Engineer: The target is a bacterial DUF1289 domain-containing protein: MKAVQTPCIGICSTTSLGDAVCRGCKRYSFEVINWNSYDGVAKSAVLSRIEKLICQILENKLQIFSVPNLKMGLEKAKIPYDPSLSPYCWLHNLLKKNHQQIDNLREYGVCALPEFSDVSLTALSETIERELLVLCEAHFNRYFDLPRENDRT
The starting design is a 90-residue minibinder: SLREKVRKVIRKIAKNFKKYVGKGGSKSNDKSMSAMSKLMLIQTVAIEGLDKGADKLADKLVDDFIDDGLIDFKDDDTAKDIIKKIKKFL

In silico complex, binder last:
């Protein structure tokens, strides 16, 4: 699938704020800048990396017990999703953009793990985004560790 | 061939990016930043297990270095010579 879409629809923080990792789509700055020059293999490799990190974060907080129910809920809510991505990527986007309209995660085939059952979906979404960004930044620094003006650590 | 030697060195540099590029980074001109970005992409693709894709990307960077005249490689350059020339460019 050459037309793999990124989730970053808004302003990318890598170009506007100088971040190494975009806060929205979690691509590295050089990937955002060069995205339109990438072929399908390169785009798929980048998205597969991000998908794996999303799965790592979400699997520790949520359980998808029915992929068909998640798909049907997304379609009923008219929330776009890429069928070639992991259902955890669909769930990530659902929580990031639409958590305020969800009365019951179970209608989407999803439940929070017990540790998070009393956490509001807004708070859970914020925690997920924060942890995912930290993980993505750790992976960037592991391989590339490029200098930044404000790097104090 | 020369191109194959340069490609193998490019894959080695991408795999060991921190060792060869280091914290000092590269010069801030457009050509060196473009090359650095391509090295990072090569490694990104290689980490996902897509070695044929990483090789194709490395070949494109060879084309940039040689066909655009960015680096003058000699047929008798060793791998160490090629590494030095690429590091100097970056």
């Amino acid at each position: 699938m050459k037309a793999v879409q990124t989730p970053c629809i808004g302003i990318c923080s890598t170009t506007s704020l100088g971040d190494a990792v975009c806060r929205g789509c979690k691509r590295y700055s050089f990937e955002v800048i060069n995205w339109n020059s990438y072929d399908g293999v390169a785009k798929s490799a980048v998205l597969s990396r991000i998908e794996k990190l999303i799965c790592q974060i979400l699997e520790n907080k949520l359980q998808i017990f029915s992929v068909p129910n998640l798909k049907m809920g997304l379609e009923k809510a008219k929330i776009p999703y890429d069928p070639s991505l992991s259902p955890y990527c669909w769930l990530h986007n659902l929580l990031k953009k639409n958590h305020q309209q969800i009365d019951n995660l179970r209608e989407y085939g999803v439940c929070a793990l017990p540790e998070f059952s009393d956490v509001s979906l807004t708070a859970l979404s914020e925690t997920i985004e924060r942890e995912l960004l930290v993980l993505c930044e750790a992976h960037f620094n592991r391989y590339f560790d490029l200098p930044r003006e404000n790097d104090r650590t | 061939s020369l191109r194959e030697k340069v490609r193998k060195v490019i894959r080695k540099i991408a795999k060991n990016f921190k060792k060869y590029v280091g914290k000092g980074g590269s010069k801030s001109n457009d050509k060196s930043m473009s090359a650095m970005s391509k090295l990072m992409l090569i490694q990104t693709v290689a980490i996902e297990g897509l070695d044929k894709g990483a090789d194709k990307l490395a070949d494109k960077l060879v084309d940039d270095f040689i066909d655009d005249g960015l680096i003058d490689f000699k047929d008798d350059d060793t791998a160490k010579d090629i590494i030095k020339k690429i590091k100097k460019f970056l």
How does it sit?

Analyst: None of these binders has been made or assayed, so structures and outcomes are all predictions. Binder helix 3 supplies most of the interface. Its M40, Q43 and I47 cover an aromatic patch formed by target F30, Y143 and F144, while its E48 forms a salt bridge with target K52. From helix 2, F17 meets target F144, and K18 hydrogen-bonds to the backbone of target R142.

Engineer: How would T44S, A46P and E48A change the interaction?

Analyst: They would greatly weaken predicted binding, leaving no reliable placement. Alanine cannot keep the salt bridge to target K52, and proline may distort helix 3. The starting design remains the baseline, which only an improvement replaces.

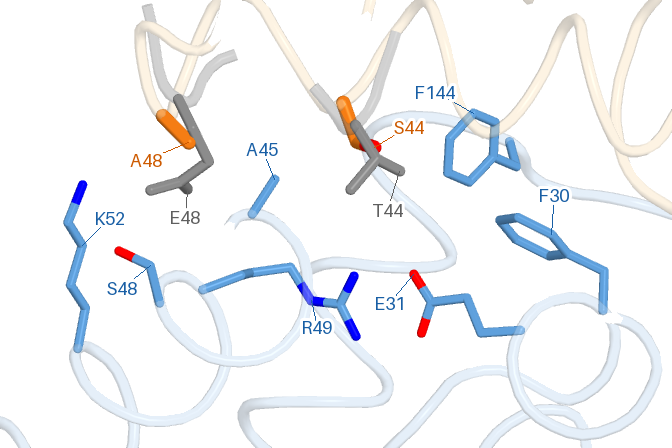
E48A and T44S on the earlier pose near target F30, R49 and K52, with old side chains gray, new ones orange and target residues blue. In every panel, a dashed line is a polar contact in that particular model; some don't hold up in repeat predictions, and the text doesn't count them.

Engineer: Consider K23F, L41G and E48R. Do they raise, lower or preserve binding?

Analyst: They lower it sharply in the prediction, and no trustworthy complex emerges. Glycine removes the helix 3 side chain lying against target Y38 and A42, while arginine may repel target R49 and K52.

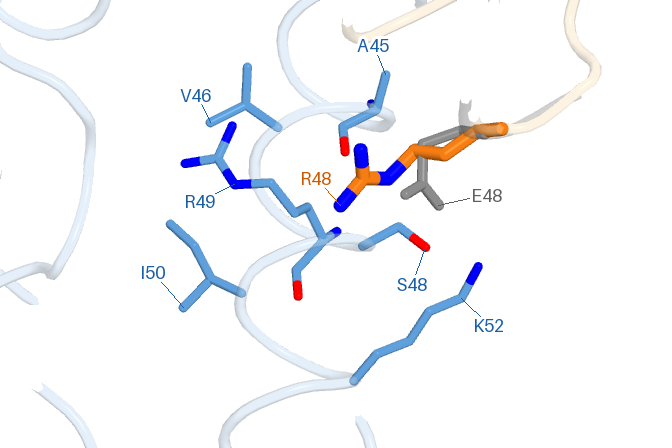
E48R overlaid on the earlier pose, beside target S48, R49 and K52.

Engineer: Do M40Y, T44Y and G53Y make it bind better?

Analyst: No, it is predicted to bind far worse, with its position unresolved. The large rings may crowd the interface, including where binder M40 fits against target F30 and F144.

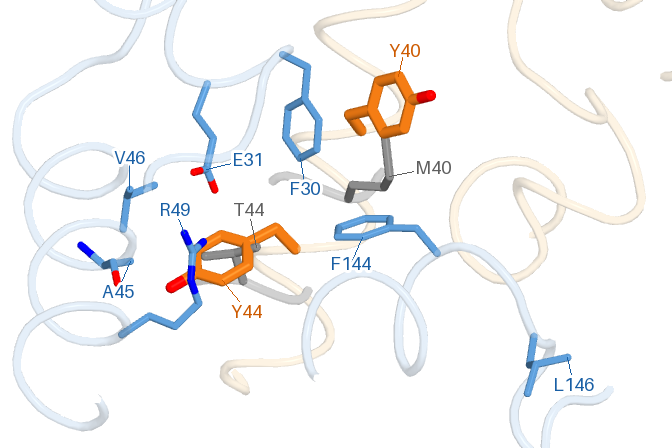
M40Y and T44Y with target F30, R49 and F144.

Engineer: What happens to affinity with L41V and E48Q?

Analyst: Predicted affinity falls steeply, and the docking is uncertain. Glutamine has roughly glutamate's shape without its charge, so losing the attraction to target K52 is a plausible cause, though L41V may contribute.

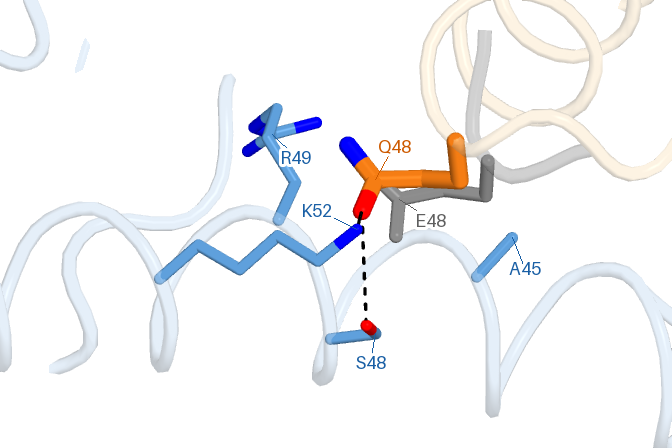
E48Q with target A45, S48, R49 and K52.

Engineer: Is binding enhanced by F17G, K23A and S37Y?

Analyst: No, modelled binding is greatly diminished. The new tyrosine reaches target F30, but glycine removes the ring resting on target F144. Binder K18 also loses its hydrogen bond and its contacts with target Y143 and F144, suggesting that helix 2 loosens.

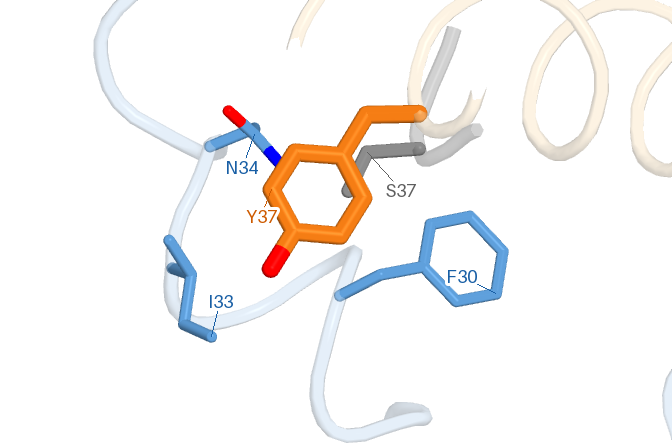
S37Y with target F30, I33 and N34.

Engineer: How would K18Y, M36K and I47F change the interaction?

Analyst: They would weaken it severely, by prediction. Rings replace binder K18 and I47, which both touch target Y143, and may not fit there. Without a dependable structure, that is a guess.

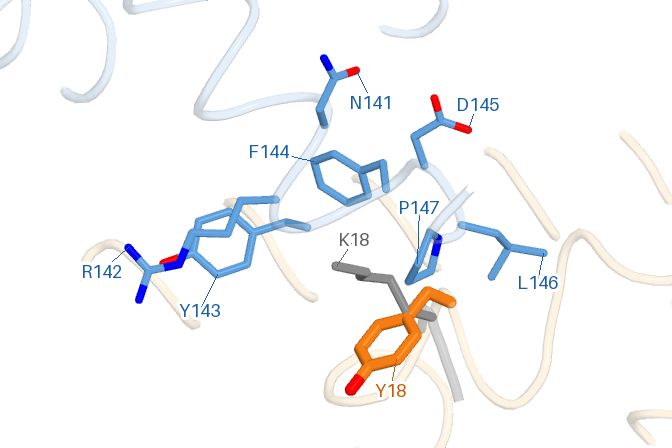
K18Y with target R142, Y143, F144 and D145.

Engineer: Consider K23H, M40F and V45I. Is binding raised, lowered or preserved?

Analyst: Predicted binding is much lower, with no settled arrangement. Phenylalanine may lack methionine's flexibility against target F30 and F144, and isoleucine may crowd target A45.

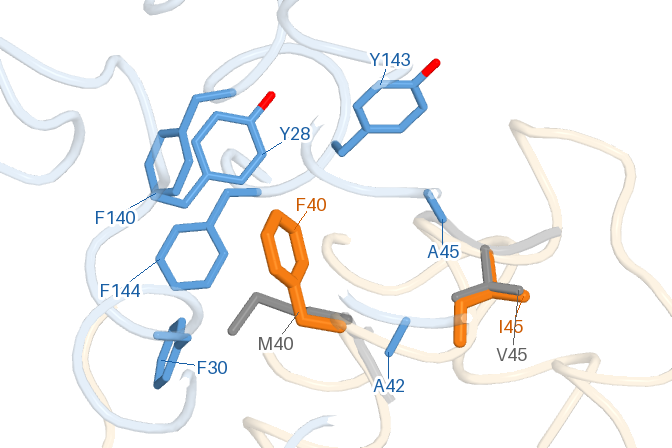
M40F and V45I with target F30, A45 and F144.

Engineer: Do T44I, I47M and G53T make it bind better?

Analyst: Yes, predicted binding goes up. Threonine at 44 only grazes the target, whereas isoleucine nestles against target Y28 and F144, plausibly a better match for their nonpolar rings. Methionine keeps the contact with target Y143, and T53 on helix 4 gains one with target V41. No swap can be credited alone, and all three enter the baseline.

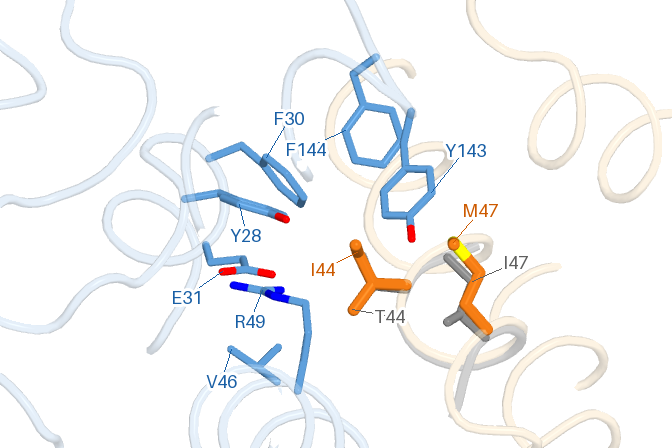
T44I and I47M with target Y28, Y143 and F144.

Engineer: What happens to affinity when L41V, Q43A and M47R are introduced?

Analyst: Computed affinity holds about steady. Valine retains target Y38 and adds target V46, arginine still lies along target Y143, and binder K38 gains a hydrogen bond to the target backbone. Alanine gives up target F144, so gains and losses may cancel. These swaps are not kept.

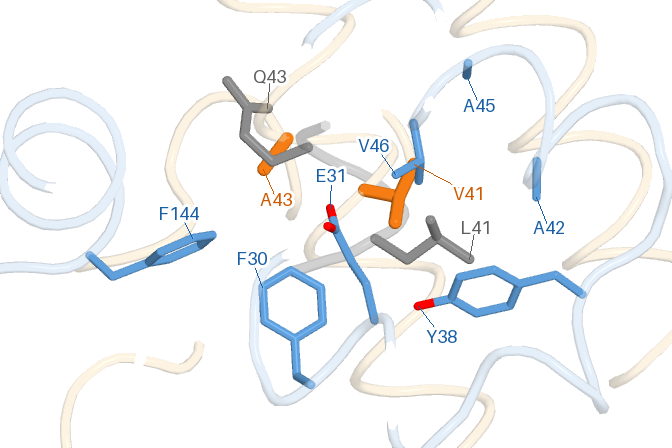
L41V and Q43A with target Y38, V46 and F144.

Engineer: Is binding enhanced by I44L and E48K?

Analyst: No, it is predicted to be heavily diminished, with no credible placement. Lysine puts a positive charge where glutamate pairs with target K52, and leucine's different branching may fit target Y28 and F144 poorly.

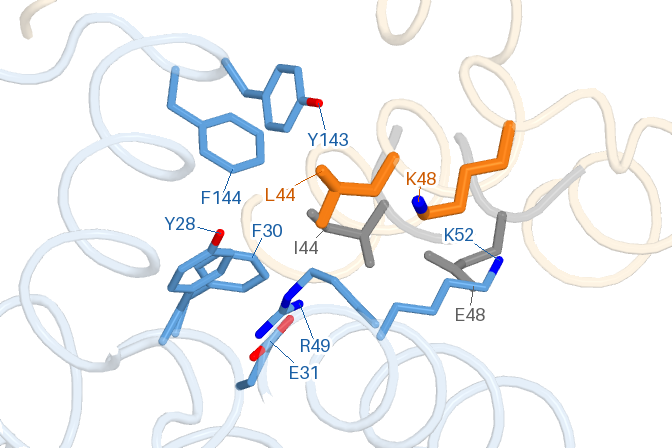
I44L and E48K with target Y28, K52 and F144.

Engineer: How would M40I, I44S and E48S change the interaction?

Analyst: The expected interaction is far weaker, and its geometry is unclear. The small, polar serines probably sacrifice both the nonpolar contact with target Y28 and F144 and the charge pairing with target K52.

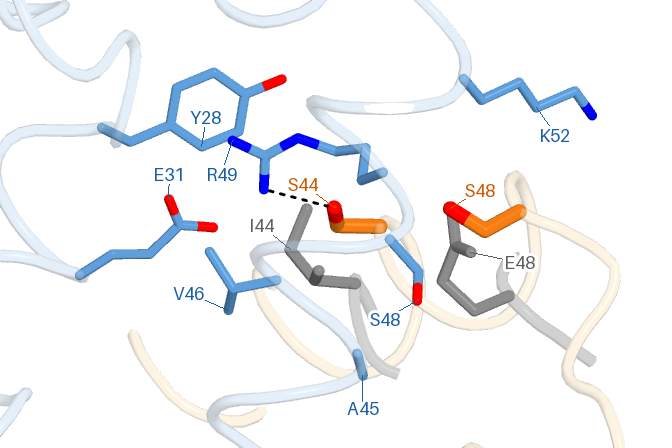
I44S and E48S with target Y28, R49 and K52.

Engineer: Consider S37Y and T53M. Do they raise, lower or preserve binding?

Analyst: They lower predicted binding greatly. Tyrosine keeps target F30 and adds target N34, but position 53 trades target V41 for A45 as the binder shifts. The added bulk may push it out of its seat.

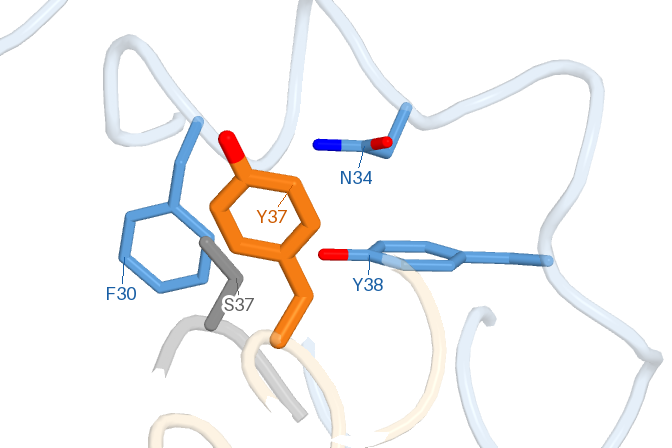
S37Y with target F30, N34 and Y38.

Engineer: Do M40I and E48S make it bind better?

Analyst: No, it is modelled to bind far worse and cannot be placed reliably, even with binder I44 retained. The cause could be the missing charge near target K52, a branched side chain against target F30 and F144, or both.

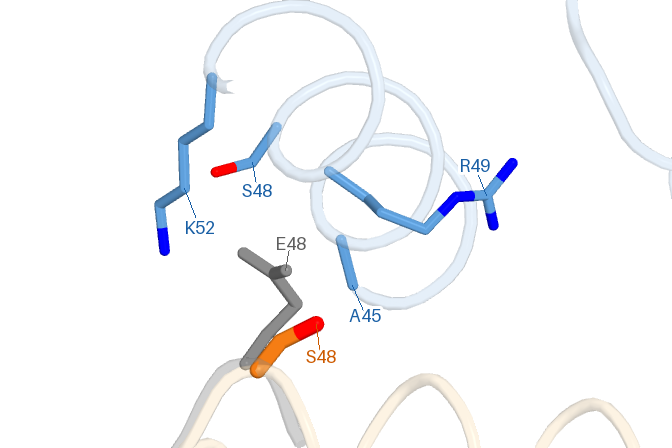
E48S overlaid on the earlier pose, beside target S48, R49 and K52.

Engineer: What happens to affinity with M33Q and L50E?

Analyst: Predicted affinity rises, and both swaps join the baseline. Their own contacts explain little: Q33 on helix 3 just brushes target N34, and loop position 50 loses its faint touch on target V41 and A45. The benefit may be indirect. Binder K38 gains a hydrogen bond to the backbone of target S37, binder M47 reaches target R142, and binder E48 now pairs with both target K52 and R142.

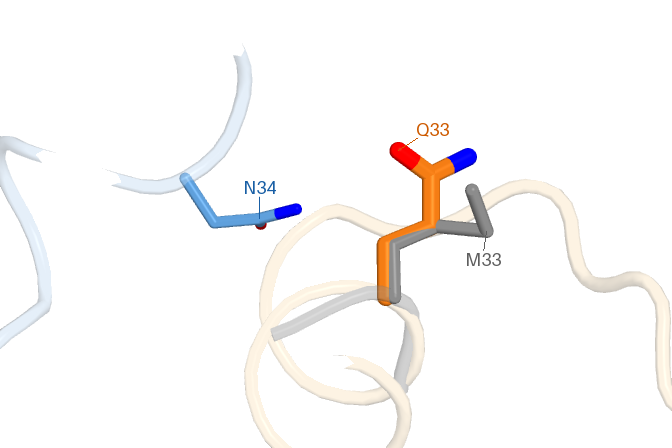
M33Q near target N34, with the old binder overlaid on the new pose.

Engineer: Is binding enhanced by E48V and K56L?

Analyst: No, computed binding is diminished. Valine still touches target Y143, but loses the hydrogen bond to it and both salt bridges. Position 56 on helix 4 only skims target V41 either way. A new salt bridge from binder K60 to target D39 apparently cannot compensate.

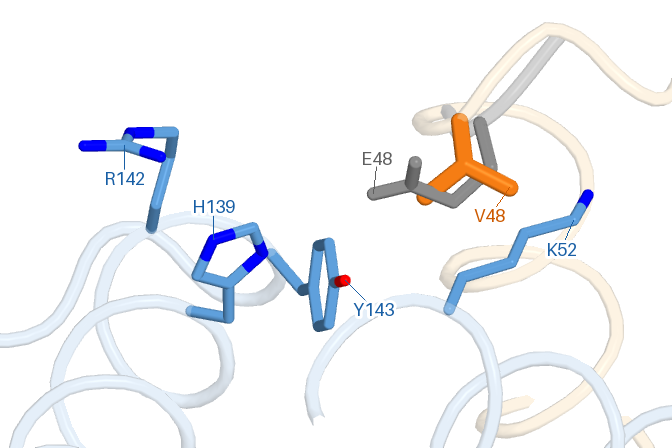
E48V with target K52, R142 and Y143.

Engineer: How would Q43L and I44W change the interaction?

Analyst: They likely wouldn't change its predicted strength. Tryptophan leaves target F30 but reaches target A45, V46 and R49, and hydrogen-bonds to target E31. Perhaps offsetting that, leucine loses the hydrogen bond to the backbone of target Y143, and binder M40 and L41 lose target F140 and V46, respectively. The baseline stays.

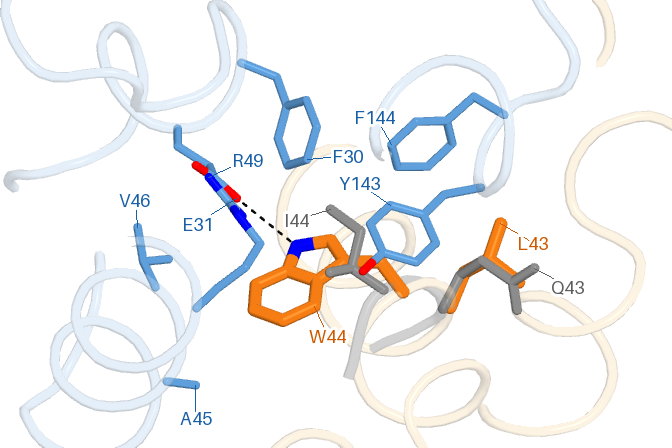
I44W and Q43L with target E31, R49, Y143 and F144.

Engineer: Consider K38L and M47I. Is binding raised, lowered or preserved?

Analyst: This step lowers predicted binding drastically and gives no convincing complex. Leucine may disrupt the hydrogen bond to target S37, and isoleucine may lack methionine's reach across target R142 and Y143.

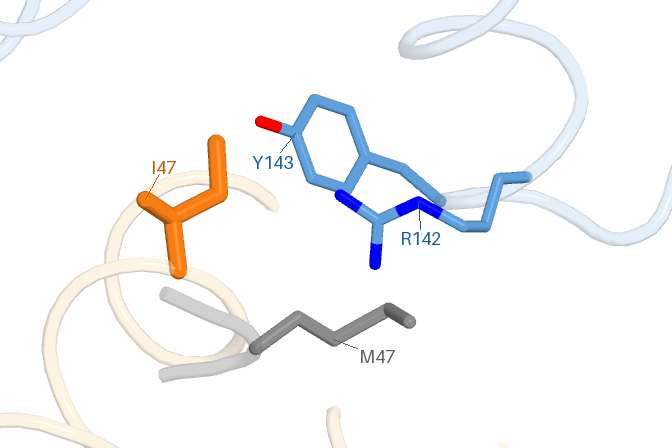
M47I overlaid on the earlier pose, beside target R142 and Y143.

Engineer: Do K18R and I44L make it bind better?

Analyst: No, it is predicted to bind far worse and docks differently. Position 18 trades its hydrogen bond to the backbone of target D145 for contact with target R142. Position 44 leaves the aromatic patch for target A45, S48 and R49. Either swap could drive the move.

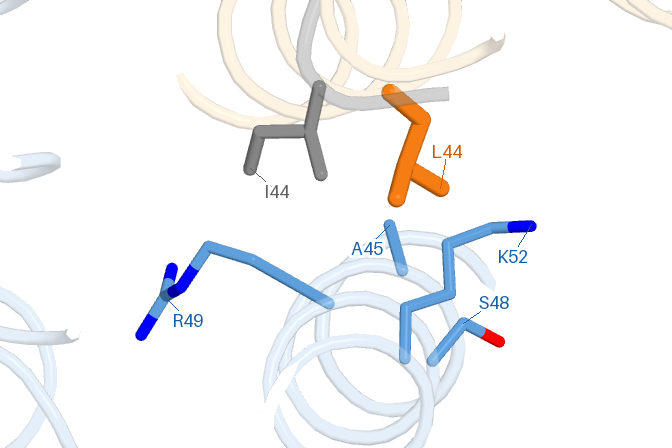
I44L near target A45, S48 and R49, with the old binder overlaid on the new pose.

Engineer: Which design comes out best overall?

Analyst: The one carrying M33Q, T44I, I47M, L50E and G53T, predicted to bind far better than the start and modelled with confidence: SLREKVRKVIRKIAKNFKKYVGKGGSKSNDKSQSAMSKLMLIQIVAMEGEDKTADKLADKLVDDFIDDGLIDFKDDDTAKDIIKKIKKFL

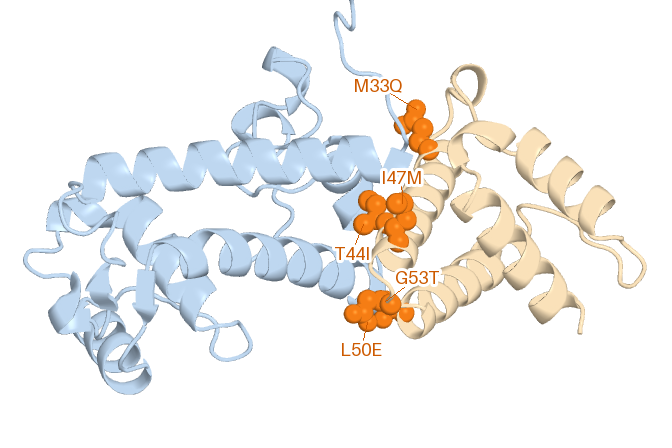
The final complex, with the target pale blue, the binder pale orange and side chains that differ from the start as orange spheres.

Engineer: What does this target want from a binder?

Analyst: The predictions favor well-fitted nonpolar side chains over target Y28, F30, Y143 and F144, supplied by binder F17, M40, I44 and M47. They also favor glutamate at binder position 48, facing target K52 and R142, since every variant replacing it fares worse. Around that core, binder K18 and K38 hydrogen-bond to the target backbone, and binder L41 covers target Y38.

Swaps always come in groups, so single-position lessons are inferences. In some combinations the binder tolerates valine at 41, alanine or leucine at 43, tryptophan at 44 and arginine at 47. The predictions argue against removing the negative charge at 48, putting rings or isoleucine at 40, tyrosine at 37, or serine, leucine or tyrosine at 44.